# Reshaping a minibinder for Immunity protein 26

The binder covers a surface of Immunity protein 26, from Rhizobiaceae, made of an exposed strand and the loops and helices around it, where hydrophobic side chains lie among charged ones. All structures here are computer models, and all binding outcomes are predictions drawn from them.

Target sequence: MIRGRKQKPGDIVRIDIGNNRHFHAVALTHPLFAFLDEELEAEELVDNLRGRAVIFKLWVIDNAVKSGRWPVVGKLDPATVSALDGATFFRQDLISGKITACDTITNSESPLSFEEADRLECAAVWSPEHVEDRLRDHLDGIPNQWWASMRPRKPIL

Starting binder, 65 residues: MEITTLKLTKKEFKEFIKSLKKKGDDFNYEDLIKFAKGDAILLKDGTIIQLYLNKDDNTITVVIR

In silico complex, binder last:
């Protein structure tokens, strides 16, 4: 039974993580989402989500929204979406160790040091279950195991 | 850490995608090929794959860790 549709930029989704806690996320340039911090706002009204802190941005598999797991509960205005859109991720070739930055909007690439990459998210596609685990870890103030497994590896010099 | 590298034809890559779907990782070819520039894909079981499109011979390199 399918209860969702394909995500569109500006869609606001509700992500339940148990214990009557939830987060919101905003769909950006496909398949990017910005995840909004729960502690800045107790209200779930979509118009009040502007200016909330973004805790991280990730690429997520389409099925997160399409399956209805993350129901669309609102829409953010296009100007706010445009200002929020985009991220810089790192890629690392596991054989050569070479690290590059990638821009999620332009797809441009540039060389990147290990130290710079260690401050960025990995260019990776997440499943919704793992994102939910990361959101729970955020509430608990502990490092997320999936994020940790994707940290860049120091180059061999 | 152990790294496995596979070099797949397009047909073999489509069979690889079917095997992922059987394990619950619901990707299709069109979605995955967009990430075939070294982007990582985090599978439900925690396996990380990276995909590279080899345009010279139309093969896909899959790096698994």
């Amino acid at each position: 039974m399918i209860r969702g549709r394909k995500q569109k930029p500006g869609d606001i989704v509700r992500i339940d993580i148990g214990n009557n806690r939830h987060f919101h996320a905003v769909a950006l340039t496909h398949p990017l989402f910005a995840f909004l911090d729960e502690e800045l706002e107790a209200e779930e009204l979509v118009d009040n989500l502007r200016g909330r802190a973004v805790i991280f941005k990730l690429w997520v598999i389409d099925n997160a929204v399409k399956s209805g797991r993350w129901p669309v509960v609102g829409k953010l205005d296009p100007a706010t979406v445009s200002a929020l859109d985009g991220a810089t991720f790192f890629r690392q070739d596991l054989i050569s160790g070479k690290i590059t930055a990638c821009d999620t909007i332009t797809n441009s690439e540039s060389p990147l040091s290990f130290e710079e990459a260690d401050r960025l998210e990995c260019a990776a596609v997440w499943s919704p279950e793992h994102v939910e685990d990361r959101l729970r870890d955020h509430l608990d103030g502990i490092p997320n195991q999936w994020w940790a497994s994707m940290r860049p590896r120091k180059p061999i010099l | 850490m152990e790294i496995t590298t596979l070099k797949l034809t397009k047909k073999e890559f489509k069979e690889f995608i079917k095997s992922l779907k059987k394990k619950g990782d619901d990707f299709n070819y069109e979605d995955l090929i967009k990430f075939a520039k070294g982007d990582a894909i985090l599978l439900k079981d925690g396996t990380i794959i990276q995909l590279y499109l080899n345009k010279d011979d139309n093969t896909i390199t899959v790096v698994i860790r």

Each variant is made from, and compared with, the current lead: the best design so far.

## The binder's second strand

Problem: The binder's loop residue Lys37 touches target Arg91 and Asn107. Its second-strand Leu42 pairs backbones with target Val125 and rests against Trp126, His130 and Trp146. Does swapping lysine 37 to methionine and leucine 42 to alanine weaken or strengthen the association?

Solution: It greatly weakens the predicted association. No reliable bound arrangement emerges, so there are no new contacts to interpret, and neither swap can be singled out.

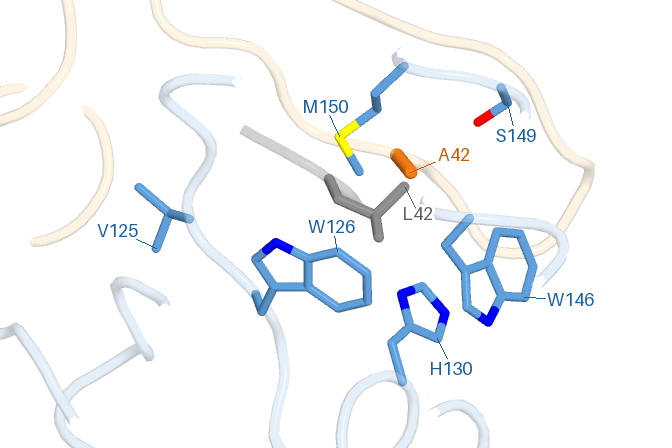
Leucine 42 to alanine near target Val125, Trp126, His130 and Trp146, with the old side chain gray, the new one orange and target residues blue. Throughout, dashed lines are the polar contacts of just the one model drawn; only those that persist from model to model count as bonds in the text.

Problem: Binder Gly38, in the second strand, only grazes target Arg91. Does binding get worse or better with glycine 38 to alanine?

Solution: Worse, the prediction says. Alanine also just grazes Arg91, and contacts elsewhere do not explain the loss. The backbone may need glycine's flexibility here.

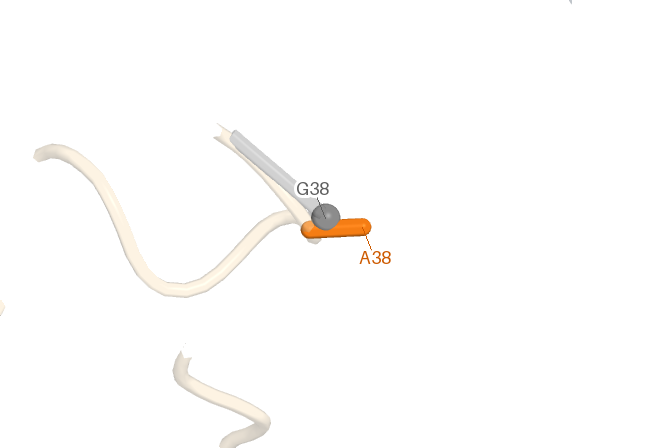
Glycine 38 to alanine, with no target residue close enough to draw.

Problem: Binder Ala40 hydrogen-bonds through its backbone to target Ala123 and Val125 and touches Ala124. If we swap alanine 40 to threonine, does the binder hold on any differently?

Solution: Yes, it is predicted to hold better, and this variant becomes the current lead. Thr40 keeps the same contacts, while binder Gln50 and Tyr52 gain hydrogen bonds to target Leu94 and Asp93, respectively. Those also appear with Ala38, so a likelier explanation is that compact, branched threonine suits a strand.

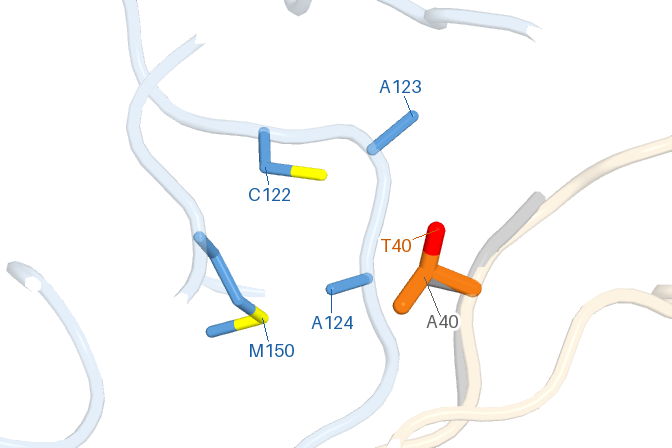
Alanine 40 to threonine beside target Cys122, Ala123, Ala124 and Met150.

Problem: Binder Leu42 now also touches target Met150. Arg65, in the binder's fourth strand, touches target Leu94 and Arg153 and hydrogen-bonds to Ser149. Does leucine 42 to isoleucine with arginine 65 to isoleucine weaken or strengthen the association?

Solution: It weakens the modelled association sharply. Ile42 loses Trp126 and the backbone bond to Val125, and Ile65 retains only Leu94. Disrupted strand pairing is a plausible cause, though the swaps are not tested separately.

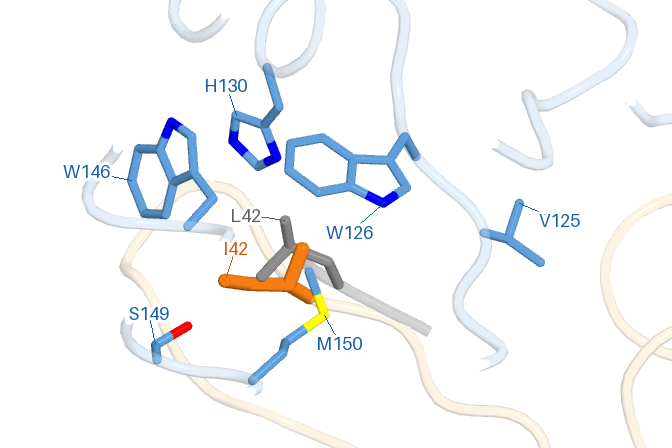
Leucine 42 to isoleucine among target Val125, Trp126, His130, Trp146 and Met150.

Problem: Binder Thr40 pairs with the target strand and lies against its Ala124. Is binding worse or better with threonine 40 to glutamate?

Solution: Far worse, by prediction. Glu40 keeps the pairing and reaches target Cys122, but other binder residues lose packing against target Met150, Leu94 and Ile95. A long, charged side chain probably fits poorly in this largely nonpolar spot.

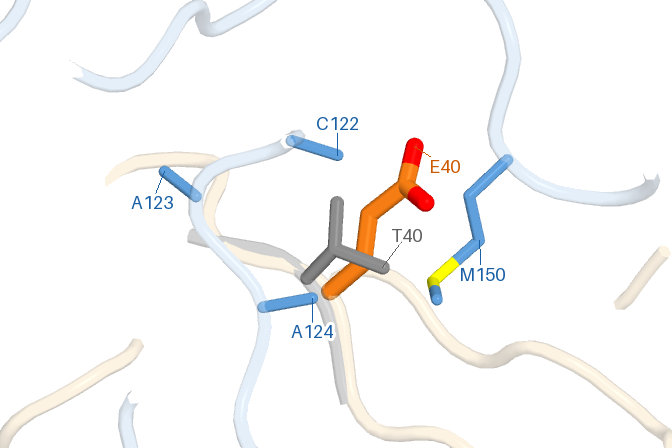
Threonine 40 to glutamate beside target Cys122, Ala123, Ala124 and Met150.

Problem: Binder Leu43, further along the strand, scarcely reaches target His130. Does leucine 43 to glutamine change the binder's hold?

Solution: Yes, it is expected to lose hold. Gln43 is just as marginal a contact, so the leucine may matter mainly for supporting the binder's own fold.

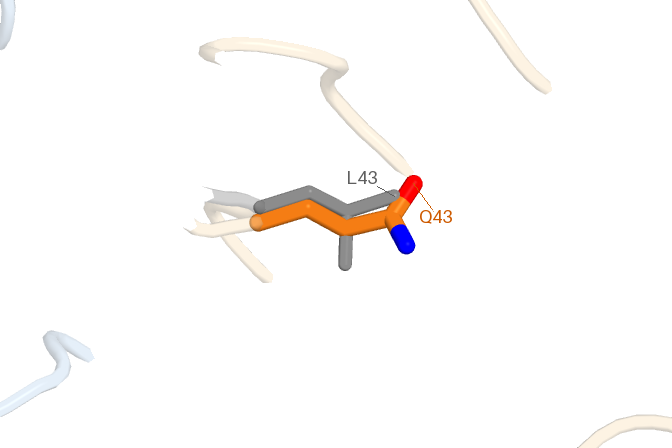
Leucine 43 to glutamine, with no target residue near enough to show.

## The flanking loops, helix and chain ends

Problem: Binder Met1 brushes target Arg153, while its loop residue Lys44 forms a salt bridge with target Glu129 and contacts His130. Does methionine 1 to aspartate with lysine 44 to leucine weaken or strengthen the association?

Solution: It strengthens the predicted association, and both swaps enter the current lead. Asp1 forms a salt bridge with Arg153. Leu44 trades its bridge for packing against Glu129 and keeps a backbone hydrogen bond to His130. Either swap could supply the gain.

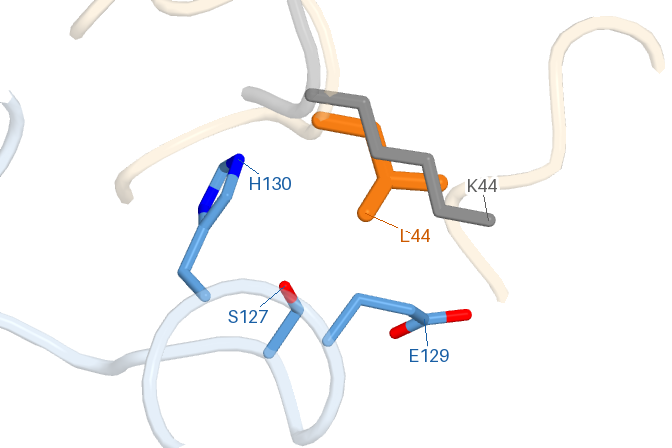
Lysine 44 to leucine near target Ser127, Glu129 and His130.

Problem: Phe27, in a binder loop, leans on target Ile61. Does binding get worse or better with phenylalanine 27 to tyrosine?

Solution: Most likely neither, according to the prediction, so the current lead stays. Tyr27 leans on Ile61 too, and its added hydroxyl finds no evident partner.

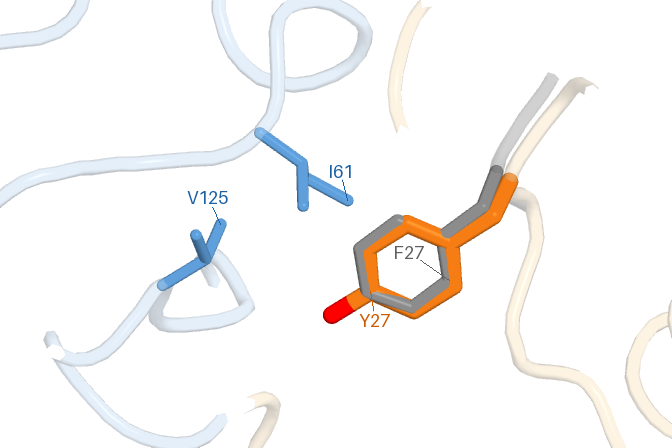
Phenylalanine 27 to tyrosine beside target Ile61 and Val125.

Problem: Binder Leu42 contacts target Val125, Trp126, His130, Trp146 and Met150, and binder Arg65 contacts target Leu94, Ser149 and Arg153. With leucine 42 to serine and arginine 65 to serine, is the hold any different?

Solution: Not really; the computed hold is about the same. Ser65 touches only Leu94. Ser42 loses the aromatic contacts but keeps Met150 and the backbone bond to Val125. Set beside the isoleucine variant, this suggests that the bond matters more than side-chain bulk.

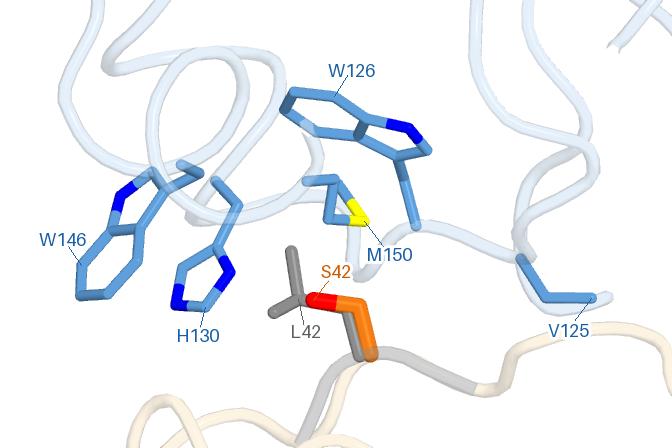
Leucine 42 to serine among target Val125, Trp126, His130, Trp146 and Met150.

Problem: Asp31, in the binder's second helix, sits near the similarly charged target Asp62. Does aspartate 31 to glutamate weaken or strengthen the association?

Solution: It strengthens the modelled association and is carried forward. Glu31 packs against target Ile61 and Asp62 and hydrogen-bonds to the latter's backbone. The like charges remain close, so the extra reach probably accounts for the gain.

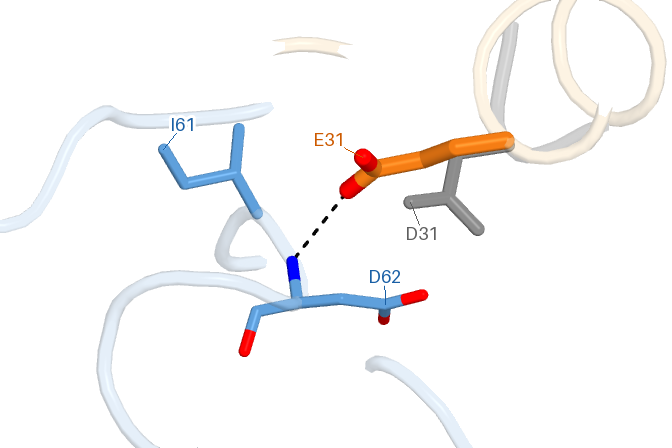
Aspartate 31 to glutamate beside target Ile61 and Asp62.

Problem: Binder Phe27 touches target Ile61, and Phe35, in the binder's second helix, covers target Pro31, Trp59 and Val125. Is binding worse or better with phenylalanine 27 to tyrosine plus phenylalanine 35 to histidine?

Solution: Better, the model predicts, and both join the current lead. Tyr27 now reaches Val125 as well, while His35 keeps Trp59 and Val125 but releases Pro31. Since tyrosine alone changes little in an earlier lead, the smaller ring at 35 may help, by itself or together with Tyr27.

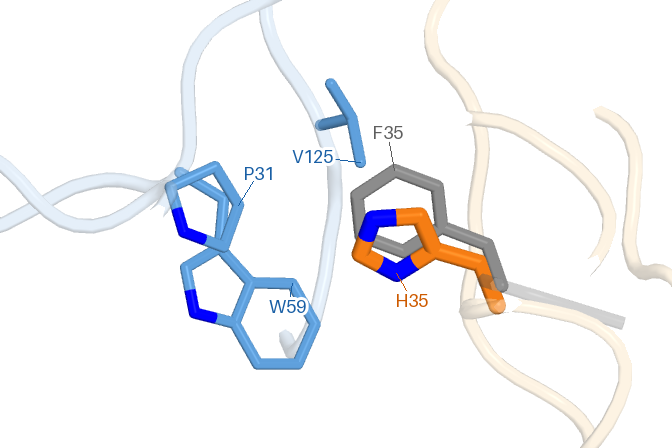
Phenylalanine 35 to histidine near target Pro31, Trp59 and Val125.

Problem: Binder Asp1 bridges to target Arg153. Binder Arg65 lies near that same positive charge and contacts target Leu94 and Ser149. Does aspartate 1 to asparagine with arginine 65 to leucine alter the hold?

Solution: Not appreciably, in the prediction. Asn1 has no lasting contact, and Leu65 keeps only Leu94. Losing an attraction and a repulsion together may balance out.

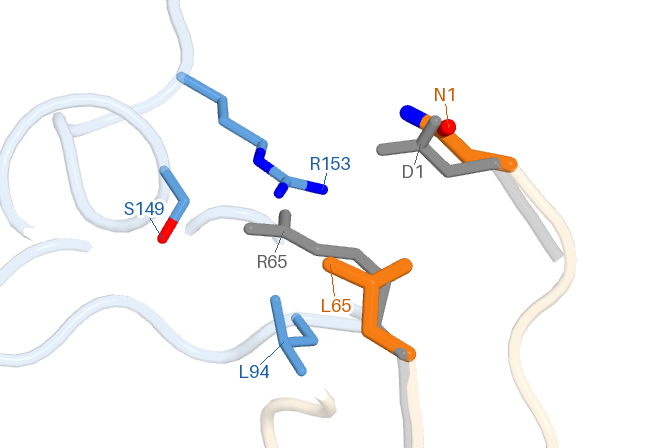
Arginine 65 to leucine and aspartate 1 to asparagine, with target Leu94, Ser149 and Arg153.

Problem: Binder Arg65 still contacts target Leu94 and Ser149, close to Arg153. Does arginine 65 to aspartate weaken or strengthen the association?

Solution: It is predicted to do neither. Asp65 gains a salt bridge with Arg153 but gives up Leu94 and Ser149, apparently an even trade.

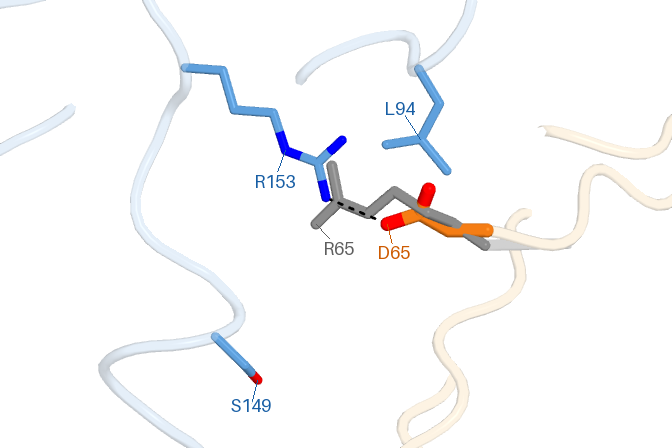
Arginine 65 to aspartate near target Leu94, Ser149 and Arg153.

Problem: Binder Asp1 pairs with target Arg153, and Asp26, in a binder loop, hydrogen-bonds to target Asn63. Does binding get worse or better with aspartate 1 to asparagine and aspartate 26 to glutamate?

Solution: Most likely neither; computed binding is similar, and the current lead stays. Asn1 hardly meets Arg153, and Glu26 touches Asn63 without the hydrogen bond. Both lost interactions seem dispensable.

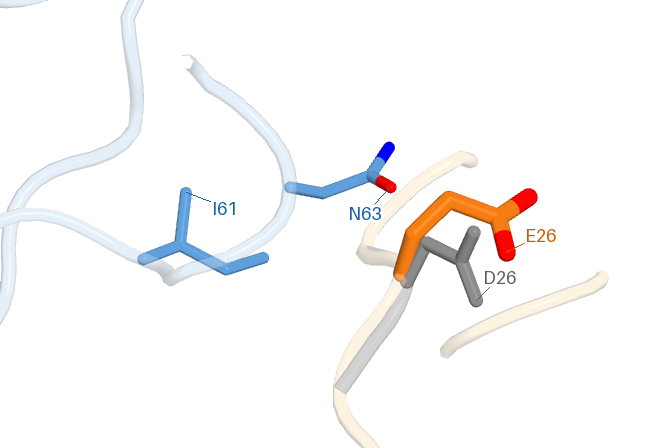
Aspartate 26 to glutamate beside target Ile61 and Asn63.

Problem: Binder Glu31 hydrogen-bonds to the backbone of target Asp62, and Tyr52, in the binder's third strand, bonds to target Asp93. If we swap glutamate 31 to histidine and tyrosine 52 to arginine, does the binder hold on differently?

Solution: Yes, its predicted hold loosens. His31 touches target Ile61 and Asp62 without the hydrogen bond, while Arg52 forms a salt bridge with Asp93. The missing bond may be the cost, but either swap could be responsible.

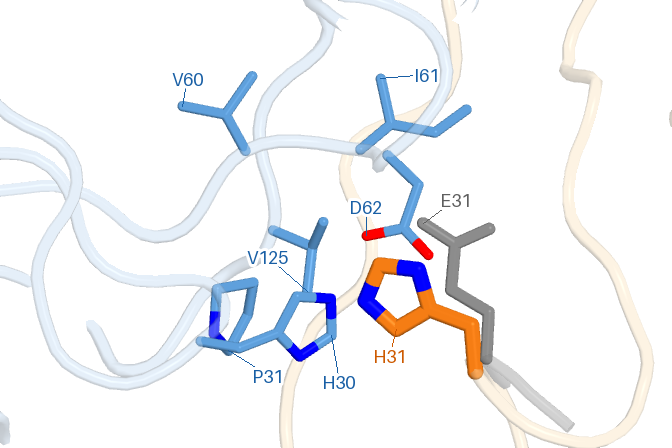
Glutamate 31 to histidine near target His30, Pro31, Ile61 and Asp62.

Problem: Binder Glu31 bonds to target Asp62, and binder Leu44 contacts target Ser127, Glu129 and His130. Does glutamate 31 to arginine with leucine 44 to arginine weaken or strengthen the association?

Solution: It weakens the computed association, despite new salt bridges to Asp62 and Glu129. Arg31 loses the bond to the target backbone and approaches the positive target Lys6, while Arg44 gives up leucine's packing. These costs may outweigh the charge pairs, which often add little when exposed to water.

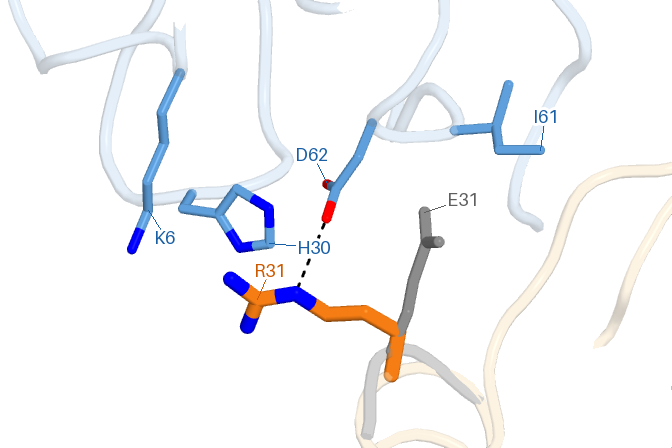
Glutamate 31 to arginine among target Lys6, His30, Ile61 and Asp62.

## The middle of the paired strand

Problem: Ile41, in the binder's second strand, rests against target Val125. Is binding worse or better with isoleucine 41 to methionine?

Solution: Much worse, the model predicts. Met41 touches target Cys122, Ala124 and Met150 and makes the backbone bonds to Ala123 and Val125 previously made by Thr40. The binder shifts, and its Asp1 salt bridge breaks. The strand seems to slip out of register, perhaps because branched isoleucine helps fix its alignment.

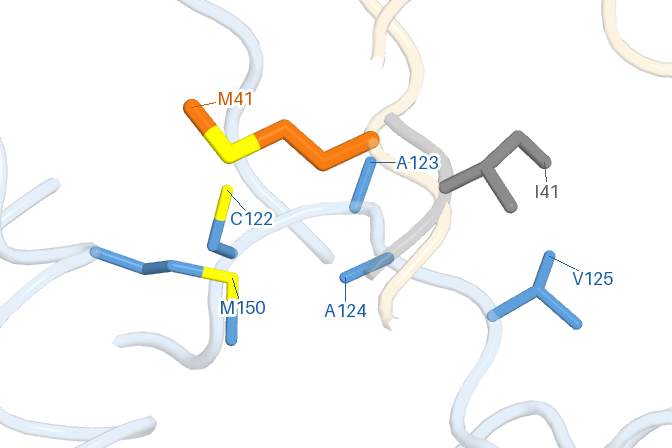
Isoleucine 41 to methionine beside target Cys122 through Val125 and Met150.

Problem: Binder Ile41 touches target Val125, and Val63, in the binder's fourth strand, touches target Leu94 and Ile95. Does isoleucine 41 to tryptophan with valine 63 to tyrosine change the hold?

Solution: Yes, the predicted hold is far weaker. Trp41 meets target Leu94 and Ala124 and pairs backbones with Ala123 and Val125, while Tyr63 keeps only Leu94. The binder shifts again, suggesting the same slip, though Tyr63 may contribute.

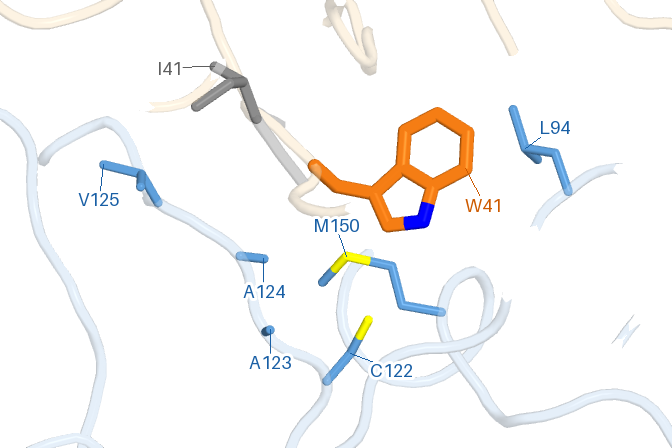
Isoleucine 41 to tryptophan near target Leu94, Cys122 through Val125, and Met150.

## The whole interface

The best design overall carries methionine 1 to aspartate, phenylalanine 27 to tyrosine, aspartate 31 to glutamate, phenylalanine 35 to histidine, alanine 40 to threonine and lysine 44 to leucine. It is predicted to bind far better than the starting binder, and its interface is modelled with confidence.

Final sequence: DEITTLKLTKKEFKEFIKSLKKKGDDYNYEELIKHAKGDTILLLDGTIIQLYLNKDDNTITVVIR

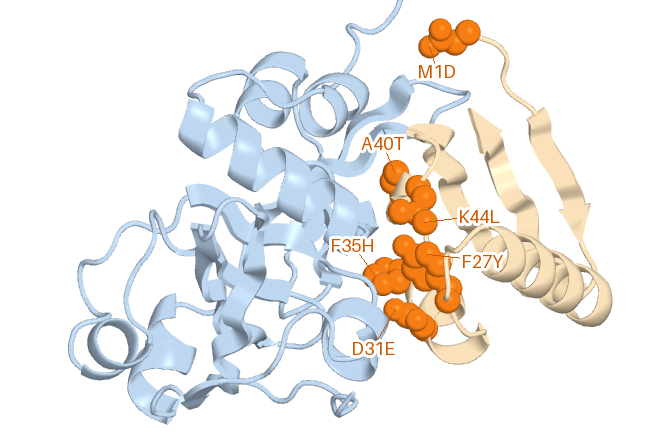
The final complex, with the target pale blue, the binder pale orange and side chains that differ from the start as orange spheres.

Above all, the predictions favor a binder strand whose positions 40 and 42 pair backbones with target Ala123 and Val125. That strand does best with glycine at 38, compact threonine at 40, isoleucine at 41 and leucine at 43. Leucine at 42 preserves the pairing, as does serine in the variant that carries it.

Around the strand, they favor glutamate at binder position 31, long enough to reach the backbone of target Asp62. Binder Tyr27 and His35 are favored as a pair over target Ile61, Trp59 and Val125, and binder Leu44 is favored in company with Asp1. Hydrophobic binder residues 3, 48 and 63 cover target Leu94, while positions 1, 26 and 65 appear tolerant.

The predictions disfavor a long, charged side chain at binder position 40, methionine or tryptophan at 41, and salt bridges gained at the expense of packing or hydrogen bonds to the target's backbone.